Student: An aspartate on a target loop sits among side chains from both antibody chains. The target is a HicA family toxin from a Haloferacales type II toxin-antitoxin system.

Target sequence: MSGPPRDFSGREIVSVLSSFGYRKDRQRGSHAIMKYTNPDTNEVRTVTVPLHDRVKIGTLQSIAEQCGADDFDAWCRWIDEHR

Starting antibody Fv: VH: QVQLQESGPGLVKPSETLSLTCTVSGGSISSSVLVWGWIRQPPGKGLEWIGSIYQLFITYYNPSLKSRVTISVDTSKNQFSLKMNSMTAADTAVYYCARGEFRKDSSRKGRSYSVFDYWGQGTLVTVSS VL: QSALTQPPSVSGAPGQRVAISCTGSSANIGARKYVHWYQQLPRTAPKLLIYGSSNRPSGVPDRFSGSQSGTSASLVITGLQPEDEADYFCQSYDTSLSGYVFGTGTKVTVL

The predicted pose of the binder on its target:
Amino acid sequence: MSGPPRDFSGREIVSVLSSFGYRKDRQRGSHAIMKYTNPDTNEVRTVTVPLHDRVKIGTLQSIAEQCGADDFDAWCRWIDEHR
Amino acid sequence: QVQLQESGPGLVKPSETLSLTCTVSGGSISSSVLVWGWIRQPPGKGLEWIGSIYQLFITYYNPSLKSRVTISVDTSKNQFSLKMNSMTAADTAVYYCARGEFRKDSSRKGRSYSVFDYWGQGTLVTVSS
Amino acid sequence: QSALTQPPSVSGAPGQRVAISCTGSSANIGARKYVHWYQQLPRTAPKLLIYGSSNRPSGVPDRFSGSQSGTSASLVITGLQPEDEADYFCQSYDTSLSGYVFGTGTKVTVL
Repeated sequence: MSGPPRDFSGREIVSVLSSFGYRKDRQRGSHAIMKYTNPDTNEVRTVTVPLHDRVKIGTLQSIAEQCGADDFDAWCRWIDEHR
Repeated sequence: QVQLQESGPGLVKPSETLSLTCTVSGGSISSSVLVWGWIRQPPGKGLEWIGSIYQLFITYYNPSLKSRVTISVDTSKNQFSLKMNSMTAADTAVYYCARGEFRKDSSRKGRSYSVFDYWGQGTLVTVSS
Repeated sequence: QSALTQPPSVSGAPGQRVAISCTGSSANIGARKYVHWYQQLPRTAPKLLIYGSSNRPSGVPDRFSGSQSGTSASLVITGLQPEDEADYFCQSYDTSLSGYVFGTGTKVTVL
């Protein structure tokens, strides 16, 4: 029973990603397309975030993977700390 | 005002794992415009980039070291760490942590880079039987 | 080895000019990646001296200047001072490493 909260909205996730250098590239229906451009290489990382009031845990895991996180609990703590 | 300080053992036996921690003060490790890196320097020799971590999660490692290096961040302690497995005498070096800051070229829009603007004082790690 | 090549040493008398070359490849400087320079005084950590190929941080004297062309970069020290005796390293980004590459280092000796 000792894990980080996992009750995030899509808007909270977009807000945290924006604070960490991602830009909202476009919105595709109920999904935000977030992009991070590496300043040294111009390579782009794309993260797709559904804008639901409560994002389901399987989708949260997918978003964390797209962000490059190997540790889902660490990713959740990070979102919670900066939302 | 930003300061970085390495901590960890100064002596490691061959084949053991090195663990170093860099404590950041005077600024937040969670800043979106920063990259955090580890660089080493064998005695009397040049600087070698070990690896860097972007966005708290995105890691890049020197290909020659990649199989045995892990870099991670602990935001609650404002620290980032280096773990290097299978140490040998060739790994004896001063180990530095460093902050890389994203900067834009004011003369050419759309061009950017990162640069290590703050370094820790370094910690000597000796690998000896 | 993906290192940027620098001369091992250069020397000059106080007041003179020295230049340090930094030769890269098409994967780094030749891919228009910027070059940074660090000064390392004896038994100290590297300190940023020049960034973005030609910019000086606050507190770095204007006798230090940097430039970049083609696959190479150069650091020039004019009016050489005894306190400039140090090791100097260039650094760039290397696309083949997806990471940073440092120069081999140059010891500047003040005669």

How should I read the substitutions?

Tutor: Every structure and outcome here is a model's prediction, plausible but untested by experiment. HC and LC mark the antibody's heavy and light chains, each numbered sequentially. The template is the best design so far.

Student: Round 1 combines HC Ser32Tyr, HC Ser114Phe and LC Tyr100Lys. Ser32 touches target Phe20 and hydrogen-bonds to the target's Ser19 backbone; the other two hydrogen-bond to target Asp40. What happens?

Tutor: The calculation disfavors the set. No reliable pose emerges, so I can only suspect lost bonds to Asp40.

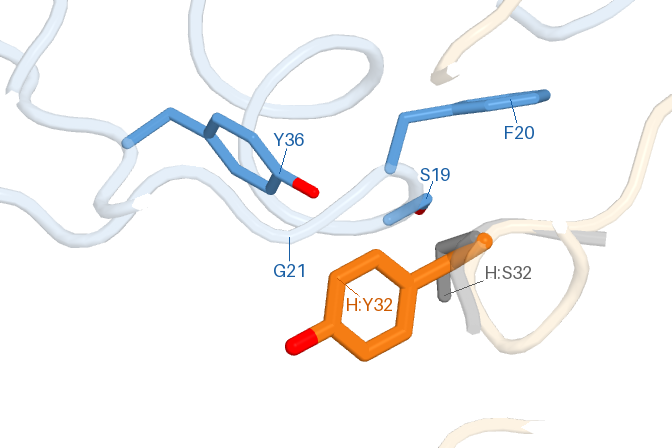
HC Ser32Tyr, with the old side chain gray, the new orange, and target Ser19, Phe20 and Tyr36 blue. In every panel, a dashed line is a polar contact in that particular model; the text goes by what most predictions agree on, which may be fewer bonds.

Student: Round 2 changes the same serines, with HC Ser32Gly and Ser114Thr, and adds HC Leu56Asn where leucine rests on target Trp78.

Tutor: These are predicted to destabilize the complex. The pose is uncertain; a polar amide may suit tryptophan poorly, but its effect isn't isolated.

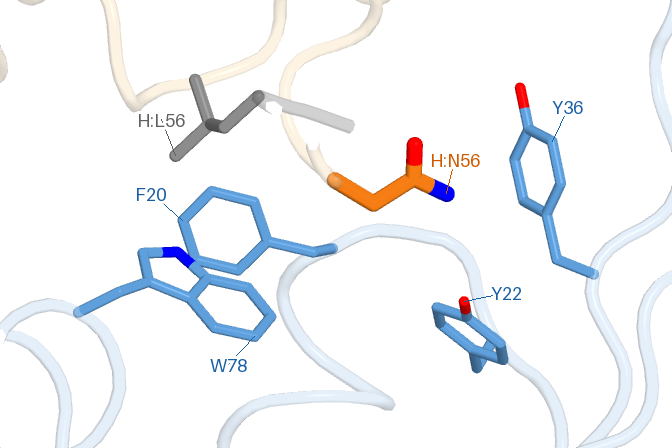
HC Leu56Asn, laid onto the template's pose, near target Phe20 and Trp78.

Student: What about HC Phe102Ser in round 3? The ring lies against target Pro39.

Tutor: Predicted stability is about the same, and the template stays. Serine only grazes Pro39, suggesting that this packing contributes little.

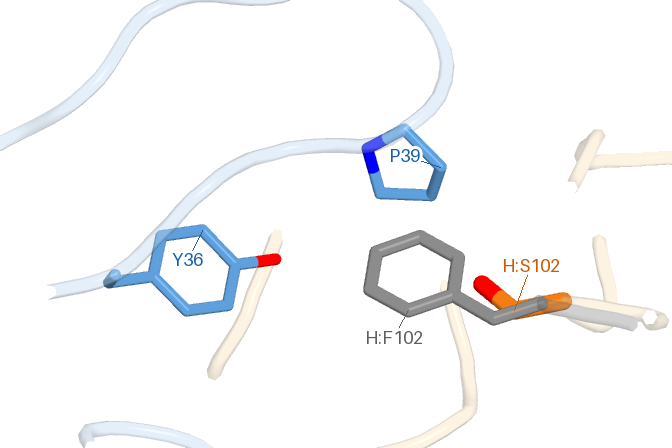
HC Phe102Ser beside target Tyr36 and Pro39.

Student: Round 4 brings HC Ser30Ala, Ser32Thr and Phe57Arg. Both serines touch target Phe20, while Phe57 meets target Ala69, Trp75 and Trp78.

Tutor: The calculation strongly disfavors them and gives no dependable pose. Putting a charge into that hydrophobic patch is one plausible cause.

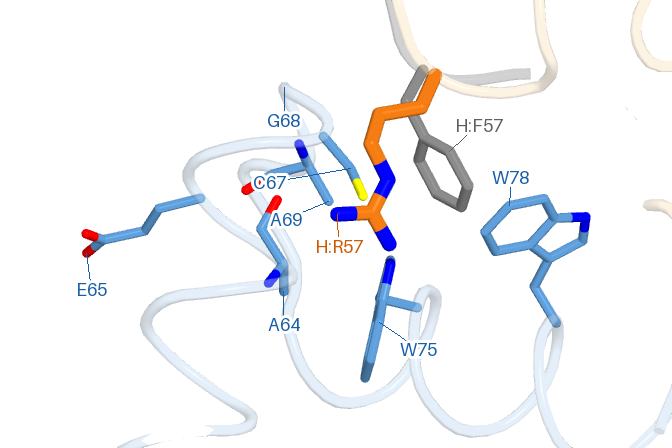
HC Phe57Arg, laid onto the template's pose, near target Ala69, Trp75 and Trp78.

Student: Round 5 is HC Gln55Trp. Glutamine touches target Tyr36 and hydrogen-bonds to the target's Phe20 backbone.

Tutor: It is predicted to destabilize the complex. Placement is unclear, but a bulky indole probably cannot reproduce the amide's bond.

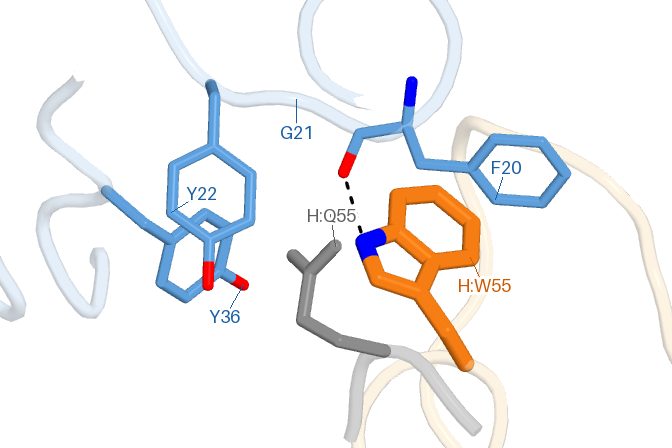
HC Gln55Trp beside target Phe20 and Tyr36.

Student: And round 6, HC Ser32Ile, Ser112Ile and Ser114Ala? These serines hydrogen-bond to target Ser19, Pro39 and Asp40, respectively.

Tutor: The trio is disfavored by the calculation. Without a trustworthy pose, blaming the missing hydroxyls remains a guess.

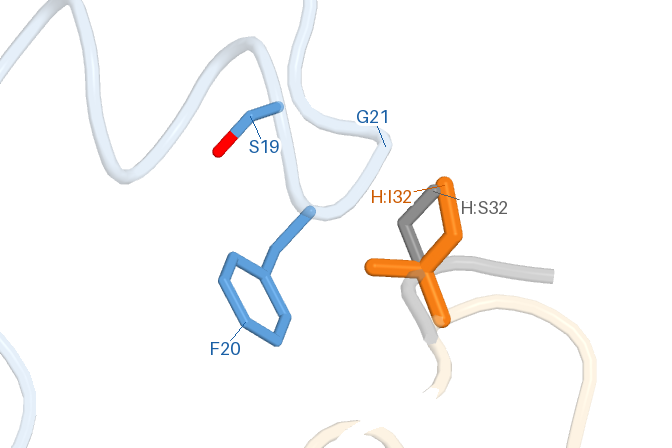
HC Ser32Ile beside target Ser19 and Phe20.

Student: Round 7 returns to the ring on target Pro39, with HC Phe102Met.

Tutor: The calculation is essentially indifferent, so the starting design remains the template. Methionine keeps that contact, although HC Ser112 loses its bond to the Pro39 backbone. Position 102 seems tolerant.

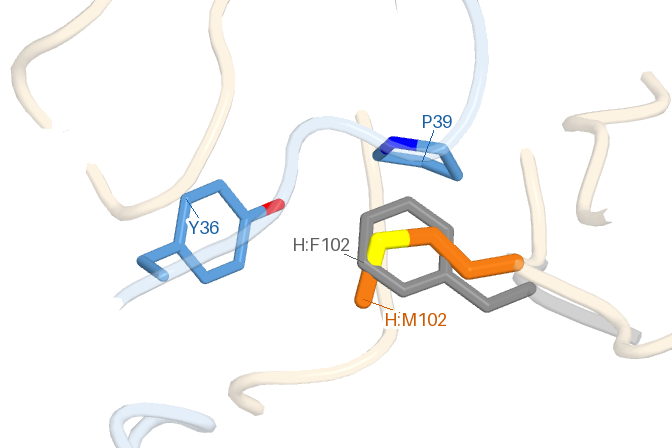
HC Phe102Met beside target Tyr36 and Pro39.

Student: In round 8, HC Leu56Ile reshapes the side chain on target Trp78. Does that matter?

Tutor: It is predicted to stabilize the complex and enters the template. Isoleucine reaches target Phe20 as well as Trp78, and HC Phe57 gains contact with target Gly68. Branching nearer the backbone apparently fits these aromatics better.

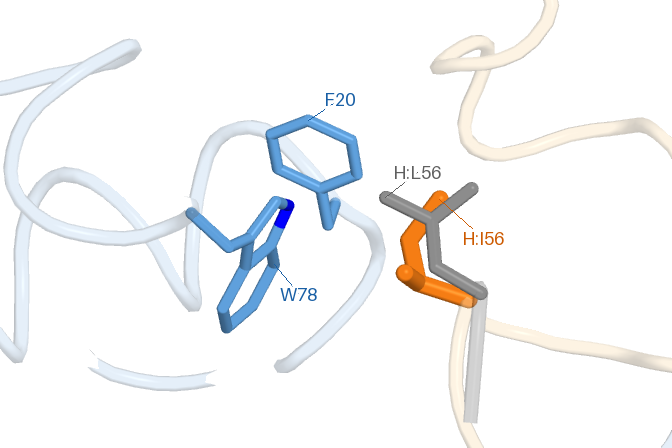
HC Leu56Ile with target Phe20 and Trp78.

Student: Round 9, LC Tyr93Phe, removes a hydroxyl from a ring now touching target Asp40 and Thr41.

Tutor: The calculation favors it, and it is carried forward. Both contacts persist, and HC Ile58 gains one with target Tyr36. The ring seems sufficient, though the contacts don't clearly explain the gain.

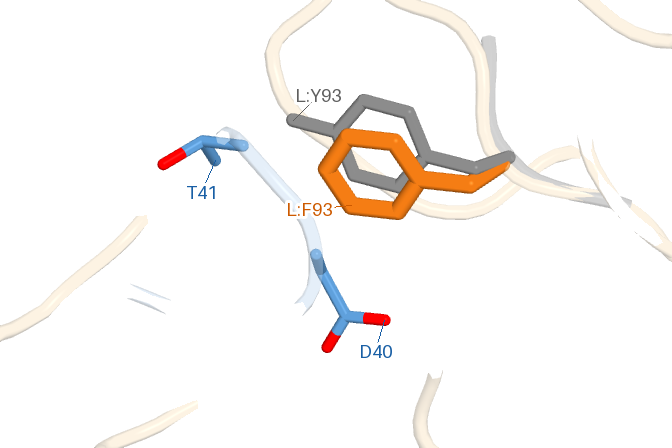
LC Tyr93Phe beside target Asp40 and Thr41.

Student: Round 10 combines HC Tyr54Trp, HC Tyr113Phe and LC Ser98Gly. Tyr54 touches target Asn38 and hydrogen-bonds to Asp40. Tyr113 skims target Pro39 and Asp40, and Ser98 skims target Thr41 and Glu43.

Tutor: Together they are predicted to destabilize the complex greatly. Trp54 meets target Tyr36 and Asn38 without the Asp40 bond, Phe113 still skims, and Gly98 has no lasting contact. HC Gln55 and Tyr60 also lose bonds to target Tyr36 and Glu43, so a disrupted polar network may be responsible.

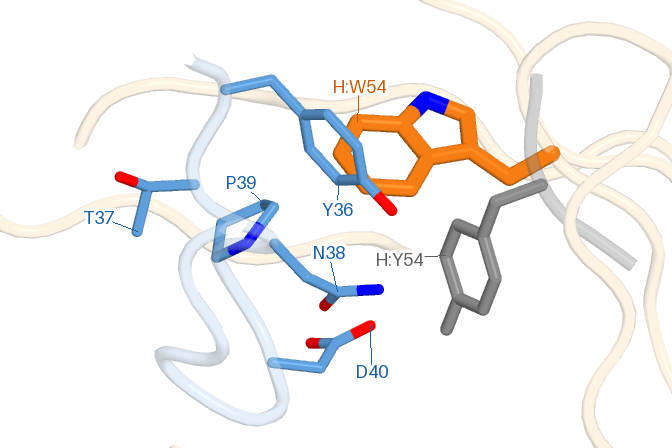
HC Tyr54Trp with target Tyr36, Asn38 and Asp40.

Student: Round 11 joins HC Tyr54Trp with HC Tyr113Lys and Ser32Asn, whose serine lies against target Phe20.

Tutor: This set is heavily disfavored by the calculation. Asn32 adds a bond to the target's Ser19 backbone, but Lys113 finds no steady partner and Trp54 again lacks the Asp40 bond. That shared loss is suggestive, though Tyr54Trp is never tested alone.

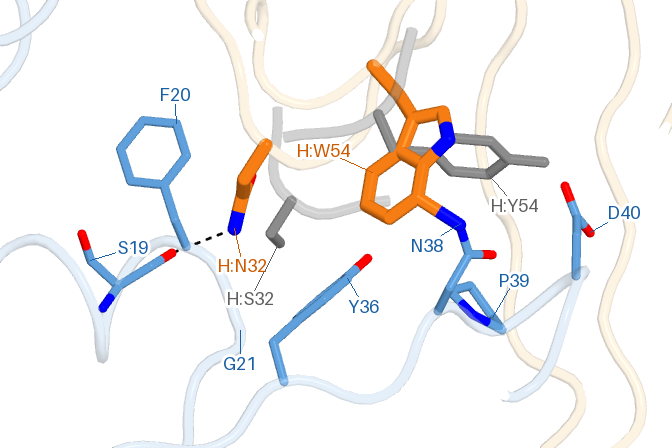
HC Tyr54Trp and Ser32Asn with target Ser19, Phe20, Asn38 and Asp40.

Student: Round 12 is HC Tyr113Thr alone, where tyrosine merely brushes target Pro39 and Asp40.

Tutor: The prediction is a destabilized complex. Threonine makes no consistent contact, HC Ser112 loses its packing against Pro39, and LC Tyr100 its packing against Asp40. The tyrosine may brace these residues.

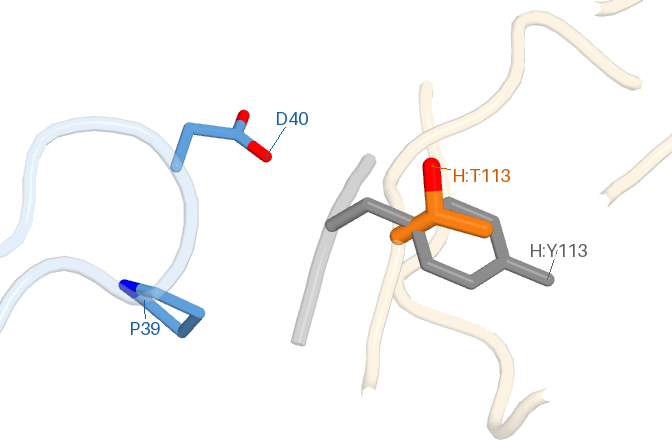
HC Tyr113Thr near target Pro39 and Asp40.

Student: Round 13 has HC Phe57Leu, LC Lys33Arg and LC Tyr100Asn. Phe57 contacts target Gly68, Ala69, Ala74, Trp75 and Trp78. Both LC residues hydrogen-bond to target Asp40, Lys33 to its backbone.

Tutor: The calculation favors the combination, which becomes the template. Leu57 retains Ala74 and both tryptophans, Arg33 keeps the backbone bond, and Asn100 disengages. HC Gln55 gains a backbone bond to Trp78 while losing its bond to target Tyr36. Smaller leucine may let its loop settle differently, but no single substitution can take the credit.

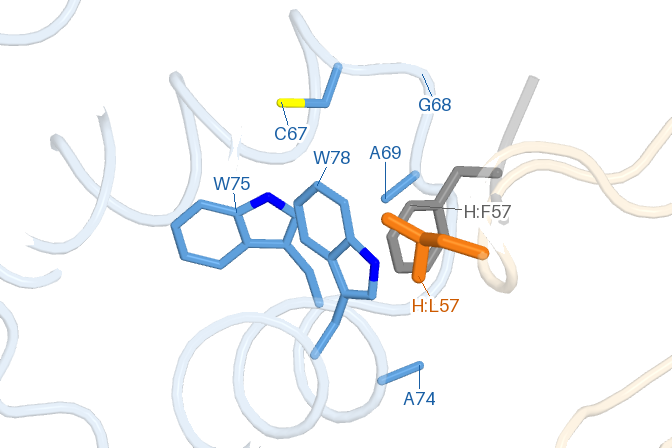
HC Phe57Leu with target Ala74, Trp75 and Trp78.

Student: Round 14, HC Leu57Val, shortens that side chain on target Ala74, Trp75 and Trp78.

Tutor: A large destabilization is predicted. Valine reaches only Trp78, and HC Gln55 loses its backbone bond there. Valine is probably too short to span the patch.

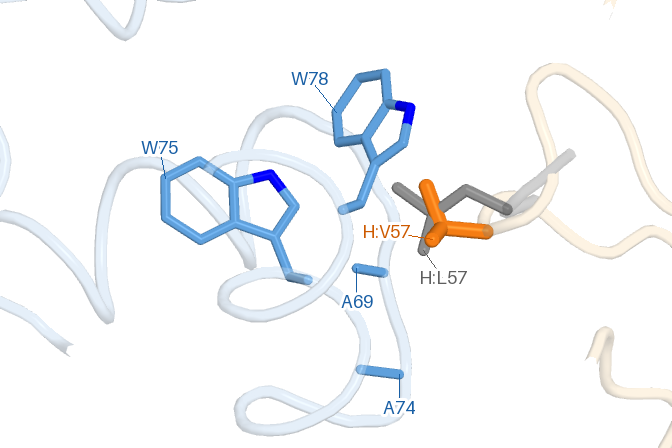
HC Leu57Val with target Ala74, Trp75 and Trp78.

Student: And LC Phe93Leu in round 15, replacing the ring against target Asp40 and Thr41?

Tutor: It is strongly disfavored by the calculation. Leucine keeps only Asp40; elsewhere, HC Leu57 loses target Ala74 while HC Ile58 gains target Arg45. A broad, flat ring likely supports this target loop better.

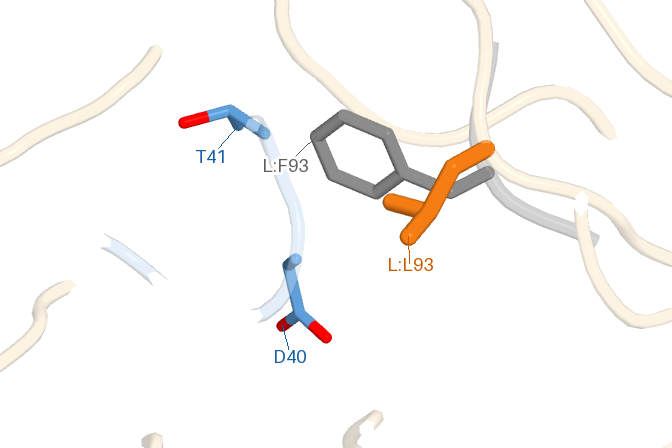
LC Phe93Leu beside target Asp40 and Thr41.

Student: Which design comes out best?

Tutor: The round 13 template, strongly favored over the start and with a confidently predicted interface. It carries HC Leu56Ile and Phe57Leu, plus LC Lys33Arg, Tyr93Phe and Tyr100Asn.

Final sequence: VH: QVQLQESGPGLVKPSETLSLTCTVSGGSISSSVLVWGWIRQPPGKGLEWIGSIYQILITYYNPSLKSRVTISVDTSKNQFSLKMNSMTAADTAVYYCARGEFRKDSSRKGRSYSVFDYWGQGTLVTVSS VL: QSALTQPPSVSGAPGQRVAISCTGSSANIGARRYVHWYQQLPRTAPKLLIYGSSNRPSGVPDRFSGSQSGTSASLVITGLQPEDEADYFCQSFDTSLSGNVFGTGTKVTVL

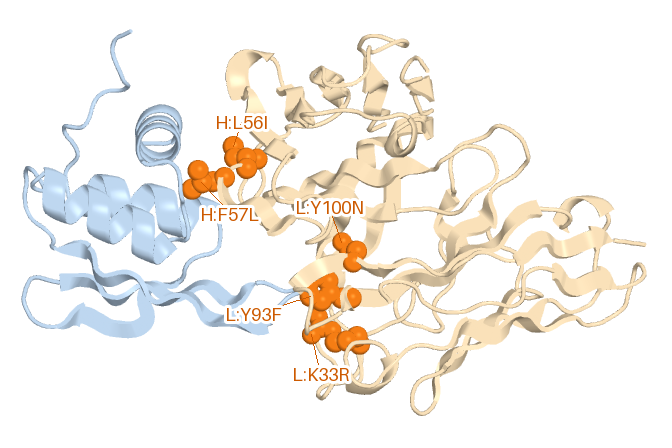
The final complex, with the target pale blue, the binder pale orange and substituted side chains as orange spheres.

Student: So what does this target want from a binder?

Tutor: The predictions favor closely fitted hydrophobic side chains against target Phe20, Trp75 and Trp78: isoleucine at HC 56 and leucine at HC 57, with HC Gln55 supplying hydrogen bonds. Around target Asp40, the favored design keeps hydrogen bonds from HC Tyr54, HC Ser114 and LC Arg33, with phenylalanine at LC 93 and tyrosine at HC 113. HC 102 has room to vary.

The predictions argue against tryptophan at HC 55, valine at HC 57, threonine at HC 113 and leucine at LC 93. Tryptophan at HC 54 and polar or charged residues at HC 56 and 57 also look unfavorable, though only combined substitutions support that.